The target is an extracellular protein from Pseudomonadota, or possibly one domain of it: MQILRGFVLLGAVTALFPMAPVTAEEEFPLAINVRQMHMETALTAARAAMAACRAEGIQVGVTVVDRRGTEQVVLRDVVAPHLTLAVSRMKAYTANEMSVATSALEEDGPDSPLAHVPGLFLGAGGVPIEAGGVYYGAIGVSGASTGIQDEACARAGAEAVEIELEMSL

The starting binder is a nanobody (VHH): EVQLVESGGGLVQPGGSLRLSCTASGMKSIILAMGWYRQAPGNQRELAATIYVYGETIYADSVKGRFTISRDKNTVYLQMNSLKPEDTAVYYCHLLDYKSISSTGRYWGQGTQVTVSS

Predicted complex (target, then binder):
Amino acid sequence: MQILRGFVLLGAVTALFPMAPVTAEEEFPLAINVRQMHMETALTAARAAMAACRAEGIQVGVTVVDRRGTEQVVLRDVVAPHLTLAVSRMKAYTANEMSVATSALEEDGPDSPLAHVPGLFLGAGGVPIEAGGVYYGAIGVSGASTGIQDEACARAGAEAVEIELEMSL
Amino acid sequence: EVQLVESGGGLVQPGGSLRLSCTASGMKSIILAMGWYRQAPGNQRELAATIYVYGETIYADSVKGRFTISRDKNTVYLQMNSLKPEDTAVYYCHLLDYKSISSTGRYWGQGTQVTVSS
């Protein structure tokens, strides 16, 4: 969408600015603001992910986490096993912490230092929620026969709210 | 071959009402979201309203309280009340569907003109 054009211009300027003189007005701020999804937006994403999996005949657990990796929404379809709660949470957490779809981490394998980090899931099924260059958190899905199917559901959830989040900037 | 058929646009005086409709066909799976975006001349396309698969709705601040979105199966409606000249735009139907394991599809209608003037 055309919103992305403004974002590219800012990147070029920052690369060439190291020669600016330092003054009191150029101090970094004492604090920063961080955008977060409203709970209802997170719920909408989670329900869209569940709807995508239901369209495939699959009942799943879905977890949406905020930027801190803290659960905002947790859904379990009625016949999805209890384990899907823990696994969808781990997939969402991992996608959030690594800022990638968790399918990208499958090649890290047991030899990776990441394999020893508690709470990470090095397999498909988690997707970041980001829009317009802003990162909001992540969504994880568990319960399909493959992690790739779980991840497709998670991606459908993230995409369901993407344009509205982008346009809210 | 998803197709979106829009109707209900037209010319109306300030304070009037219009109801837009958009019927979707050719989907092979489920509709995750349907809605309306609008574009006035010289401006970028912006959200008016969206309704999601389980009935969740979101509205642009500029239309809250005046516009109501609703959906019946494959048809989305936008009831526009208390119309203002600032609402003059082409209104585009928008659809997000889930097609398959690695794909969603995002579709736009051809647009219907809404003109609010005396």

Numbering runs sequentially along each chain and follows no antibody scheme. The site is helical and rich in alanine: target A48, A51, A52, A55, A152, A156 and A160 offer a low, nonpolar surface, accompanied by charged residues such as R47, R54, E56, E159 and E164. The nanobody meets it with all three CDRs and part of its framework.

All structures and outcomes here are computed, and none has been measured in the lab. Each trial edits the working design, meaning the best one so far, and is judged against it.

Trial 1 is Y52→V in CDR2, and with it the binder is predicted to grip the target far worse. The tyrosine rests against target T44 and hydrogen bonds to target E164. Valine is much shorter and has no hydroxyl, so it probably cannot bridge them, though the variant has no reliable pose in which to check.

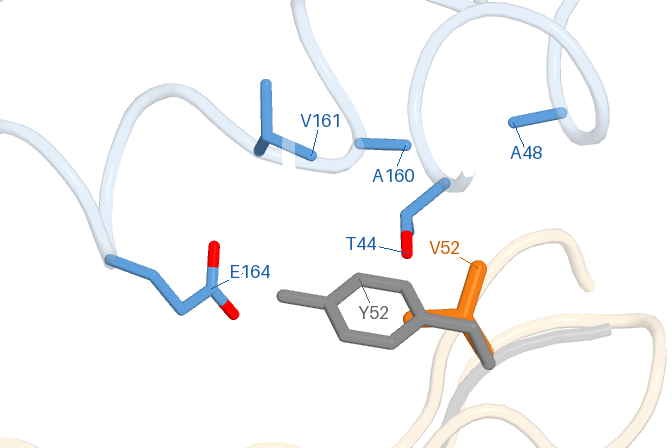
Y52→V near target T44, A160 and E164, with the old side chain gray, the new one orange and target residues blue. Only one of the repeated predictions is pictured each time, with dashes for its possible hydrogen bonds; the description keeps to bonds found in a majority of the models.

In trial 2, the modelled affinity of the Y52→N variant comes out far behind the working design. Again the binder's placement is uncertain. Asparagine can form hydrogen bonds, so polarity alone seems insufficient, and the ring's reach and packing surface probably matter too.

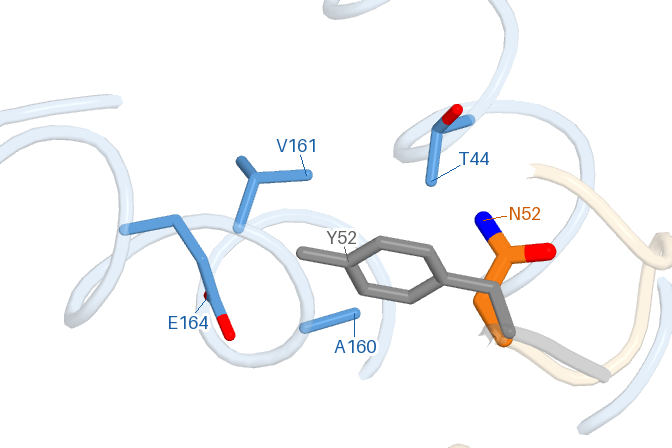
Y52→N laid onto the earlier design's pose, beside target T44, A160, V161 and E164.

Introduce Y54→S, also in CDR2, and what you get in trial 3 is a large decline in predicted binding. Binder Y54 lies against target R47 and A51 while hydrogen bonding to R54. The variant gives no dependable pose, but serine is presumably too small to cover that stretch of helix, even though it keeps a hydroxyl.

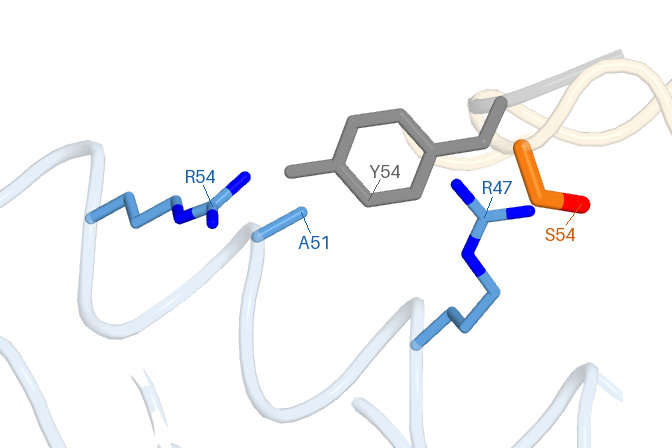
Y54→S laid onto the earlier design's pose, beside target R47, A51 and R54.

The L32→Y edit in CDR1, trial 4, severely compromises computed affinity. The leucine only grazes target A48, A51, A52 and A156, which can look like spare room. Yet the tyrosine variant cannot be placed with confidence, suggesting that a large ring with a polar tip suits these alanines poorly.

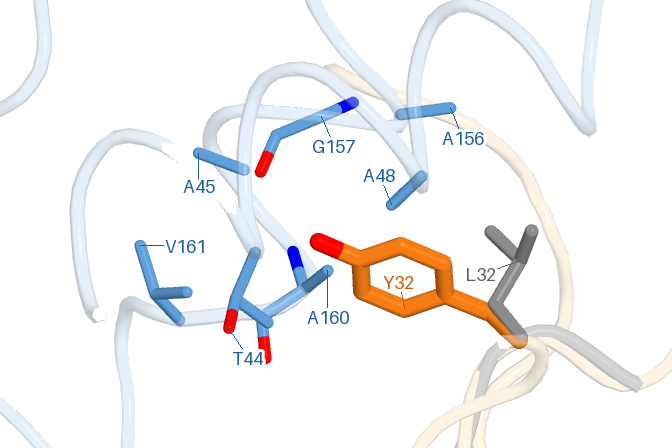
L32→Y laid onto the earlier design's pose, among target residues including A48, A156 and A160.

With L32→V in trial 5, the binder is expected to hold the target far less well. Leucine's light contacts give way to an uncertain pose. Valine stays nonpolar but is shorter and branches nearer the backbone. Since shrinking and enlarging both cost so much, the position appears sensitive to shape.

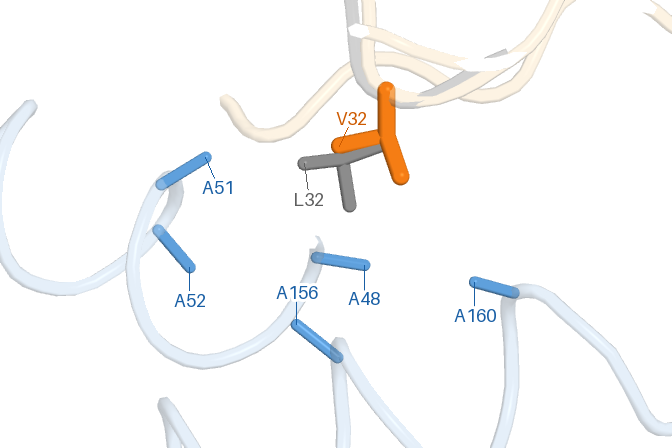
L32→V with target A48, A51, A52, A156 and A160.

Trial 6 makes L96→F in CDR3, and its predicted affinity comes out ahead. Leucine packs against target A160, whereas phenylalanine covers both A160 and E159, and binder Y52 picks up target V161. A flat ring plausibly fits well over an alanine and the nonpolar stem of a glutamate. F96 joins the working design.

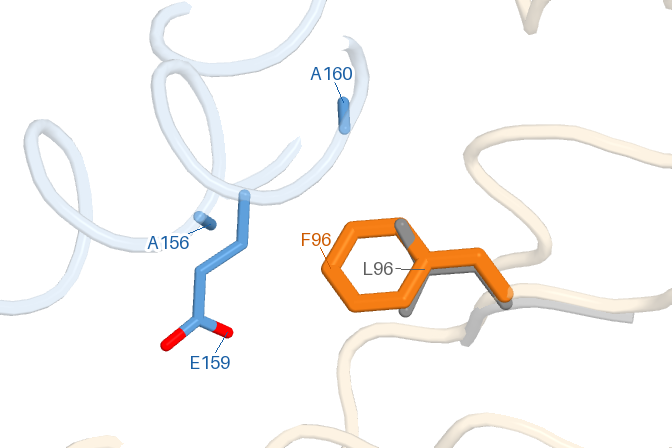
L96→F with target A156, E159 and A160.

Put S100→G into CDR3 for trial 7 and you get an improvement in modelled binding. Both residues merely brush target E56, so the contacts don't explain it. Glycine may let the loop adopt a more comfortable backbone conformation, but that is a guess. G100 is carried forward alongside F96.

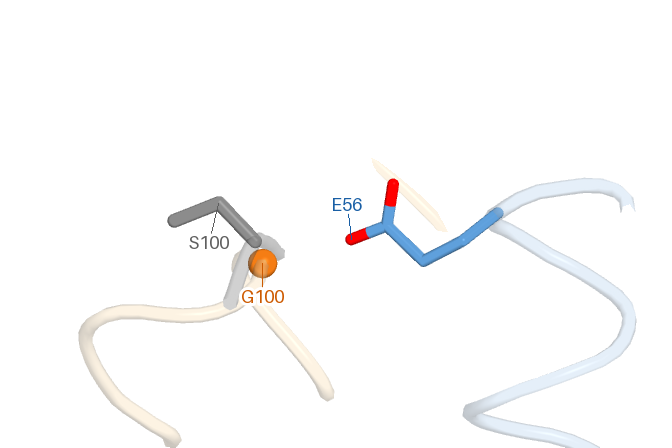
S100→G beside target E56.

In trial 8, the Y54→Q edit sharply reduces predicted affinity. Tyrosine's contacts with target R47, A51 and R54 are replaced by no trustworthy arrangement. Glutamine is longer than serine and can also hydrogen bond, so the two results together hint that the flat aromatic face is part of what this position needs.

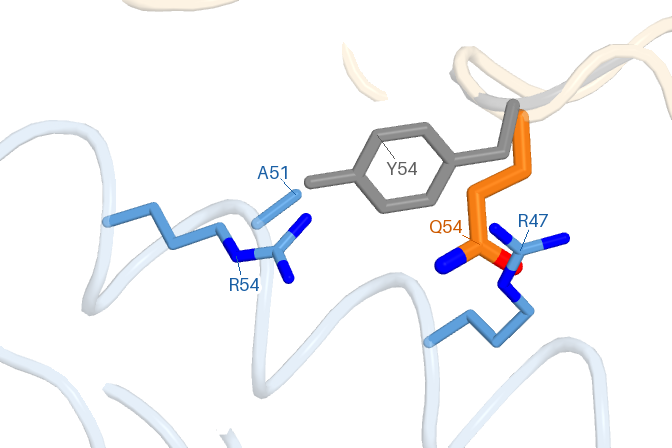
Y54→Q laid onto the earlier design's pose, beside target R47, A51 and R54.

With I58→L in CDR2, trial 9, the binder is computed to grip better. Binder I58 touches target E164 in the starting design but has no consistent contact in the working design. Leucine restores that packing, perhaps because branching farther from the backbone brings a methyl group against the glutamate's stem. The working design now carries L58, F96 and G100.

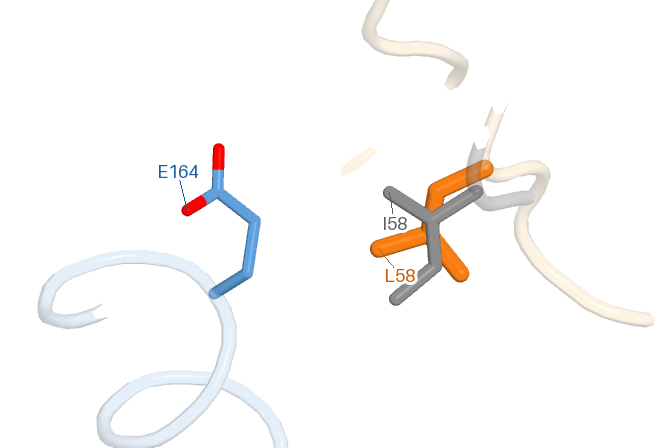
I58→L on the binder, beside target E164.

Trial 10 is L32→W, whose expected affinity falls far behind the working design's. By now the leucine sits against target A156, while the tryptophan variant has no convincing pose. Crowding is the likely reason, which fits the shape preference suggested by tyrosine and valine.

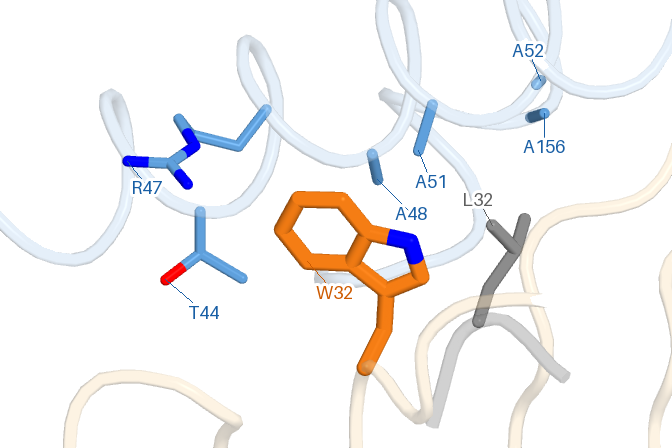
L32→W among target residues including A48, A51, A52 and A156.

Introduce Y54→W in trial 11 and the result is a decline in predicted binding. Tryptophan keeps target R47 but trades A51 and the R54 hydrogen bond for packing on T44 and A48. Its CDR2 neighbours lose out too: binder Y52 gives up its hydrogen bond to target E164, binder V53 leaves target A51, and binder E56 loses its salt bridge to target R47.

New contacts from binder L32 to target A51 and from binder R106 to the backbone of target A160 apparently don't compensate. The setback is milder than with serine or glutamine, as you might expect if a ring helps but this larger one disturbs the loop. Y54 stays.

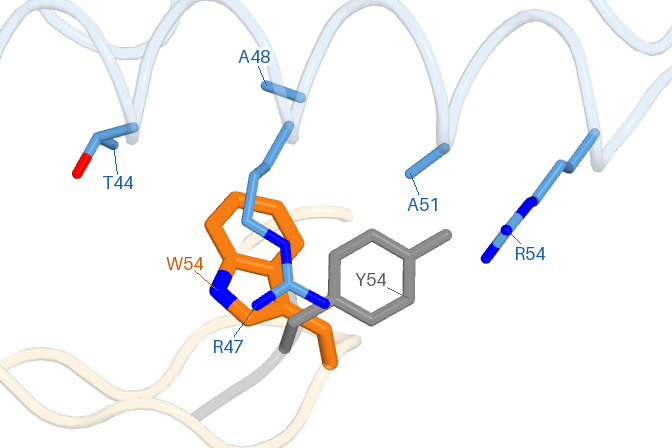
Y54→W with target T44, R47, A48, A51 and R54.

The I101→F edit in CDR3, trial 12, leaves computed affinity about where it is. Isoleucine leans on target I148 and Q149. Phenylalanine keeps Q149, leaves I148, reaches the target's E56, I58 and A152, and makes a backbone hydrogen bond to that same E56. Meanwhile, binder Y98 loses its hydrogen bond to target Q149. The gains and losses seem to cancel, and the edit is not kept.

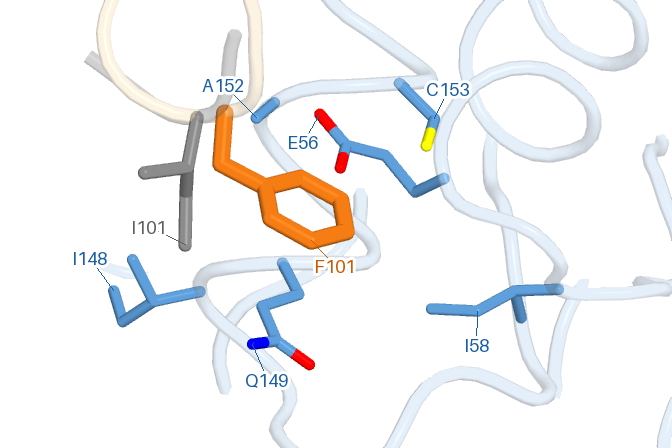
I101→F with target residues including E56, I58, I148, Q149 and A152.

With I30→F in CDR1, trial 13, the predicted grip is far weaker. Both side chains contact target A51 and A55, so the partners alone don't account for the drop. Possibly the bulkier ring holds CDR1 away from a helix that isoleucine approaches closely.

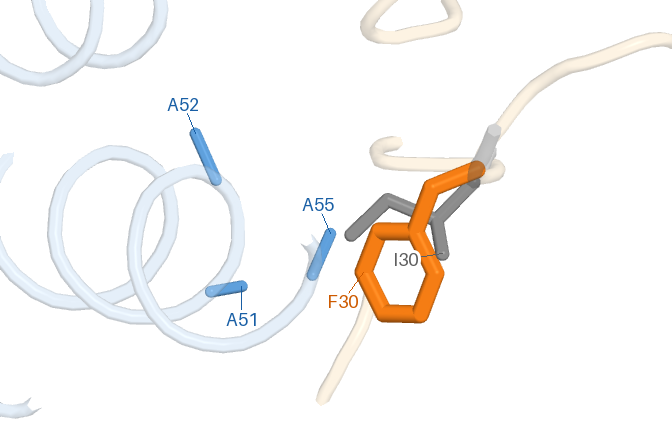
I30→F with target A51, A52 and A55.

In trial 14, the modelled affinity of the S102→K variant comes out roughly even. Neither residue makes a lasting target contact from this CDR3 position, so the added charge probably sits in solvent despite the acidic residues in the site. The working design keeps S102.

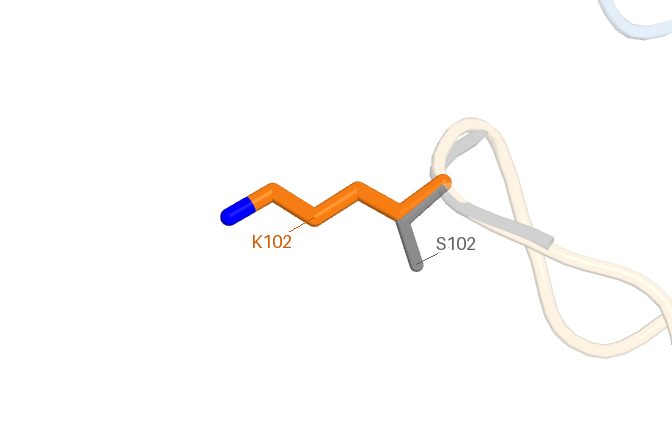
S102→K, with no target residue near enough to be drawn.

Make G100→L in trial 15 and computed binding declines. Where glycine skims target E56, leucine packs against target A55, and binder S102 gains hydrogen bonds to target E56 and Q149. However, binder I101 loses its hold on target I148 and Q149. The loop seems to shift unfavorably, consistent with glycine allowing a shape that serine and leucine adopt less easily. G100 stays.

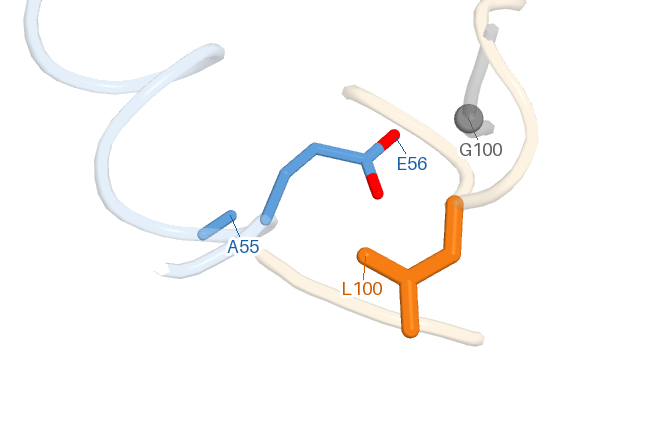
G100→L with target A55 and E56.

The best design overall combines I58→L, L96→F and S100→G, and is predicted to bind far better than the start, with a confidently modelled interface: EVQLVESGGGLVQPGGSLRLSCTASGMKSIILAMGWYRQAPGNQRELAATIYVYGETLYADSVKGRFTISRDKNTVYLQMNSLKPEDTAVYYCHLFDYKGISSTGRYWGQGTQVTVSS

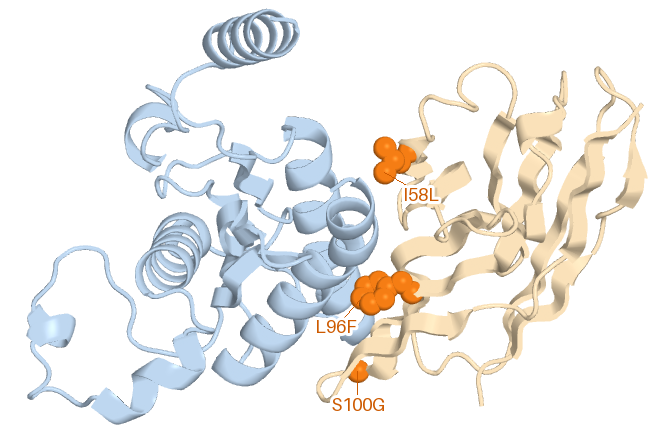
The whole final complex, with the target pale blue, the binder pale orange and the side chains that differ from the start as orange spheres.

For this target, the predictions favor keeping both CDR2 tyrosines, each of which combines packing with a hydrogen bond. Binder Y52 spans target T44 and E164, and binder Y54 spans target R47, A51 and R54. Against the alanines, they favor medium aliphatic side chains in CDR1, namely I30 and L32. The gains come from leucine at binder 58 against target E164, phenylalanine at binder 96 over target E159 and A160, and glycine at binder 100.

Around these, binder Y37 and T50 hydrogen bond to target E164, binder E56 pairs with target R47, binder Y98 bonds to target E56 and Q149, and binder T104 and R106 engage target E159. No trial edits those binder residues, so their importance is inferred from contacts alone. Binder 101 tolerates phenylalanine and binder 102 tolerates lysine, with no clear predicted benefit.

The predictions argue against aromatic rings at binder 30 or 32, valine at 32, the nonaromatic replacements tried at 52 and 54, tryptophan at 54 and leucine at 100. They favor side chains that fit this shallow surface while leaving their neighbours' contacts in place.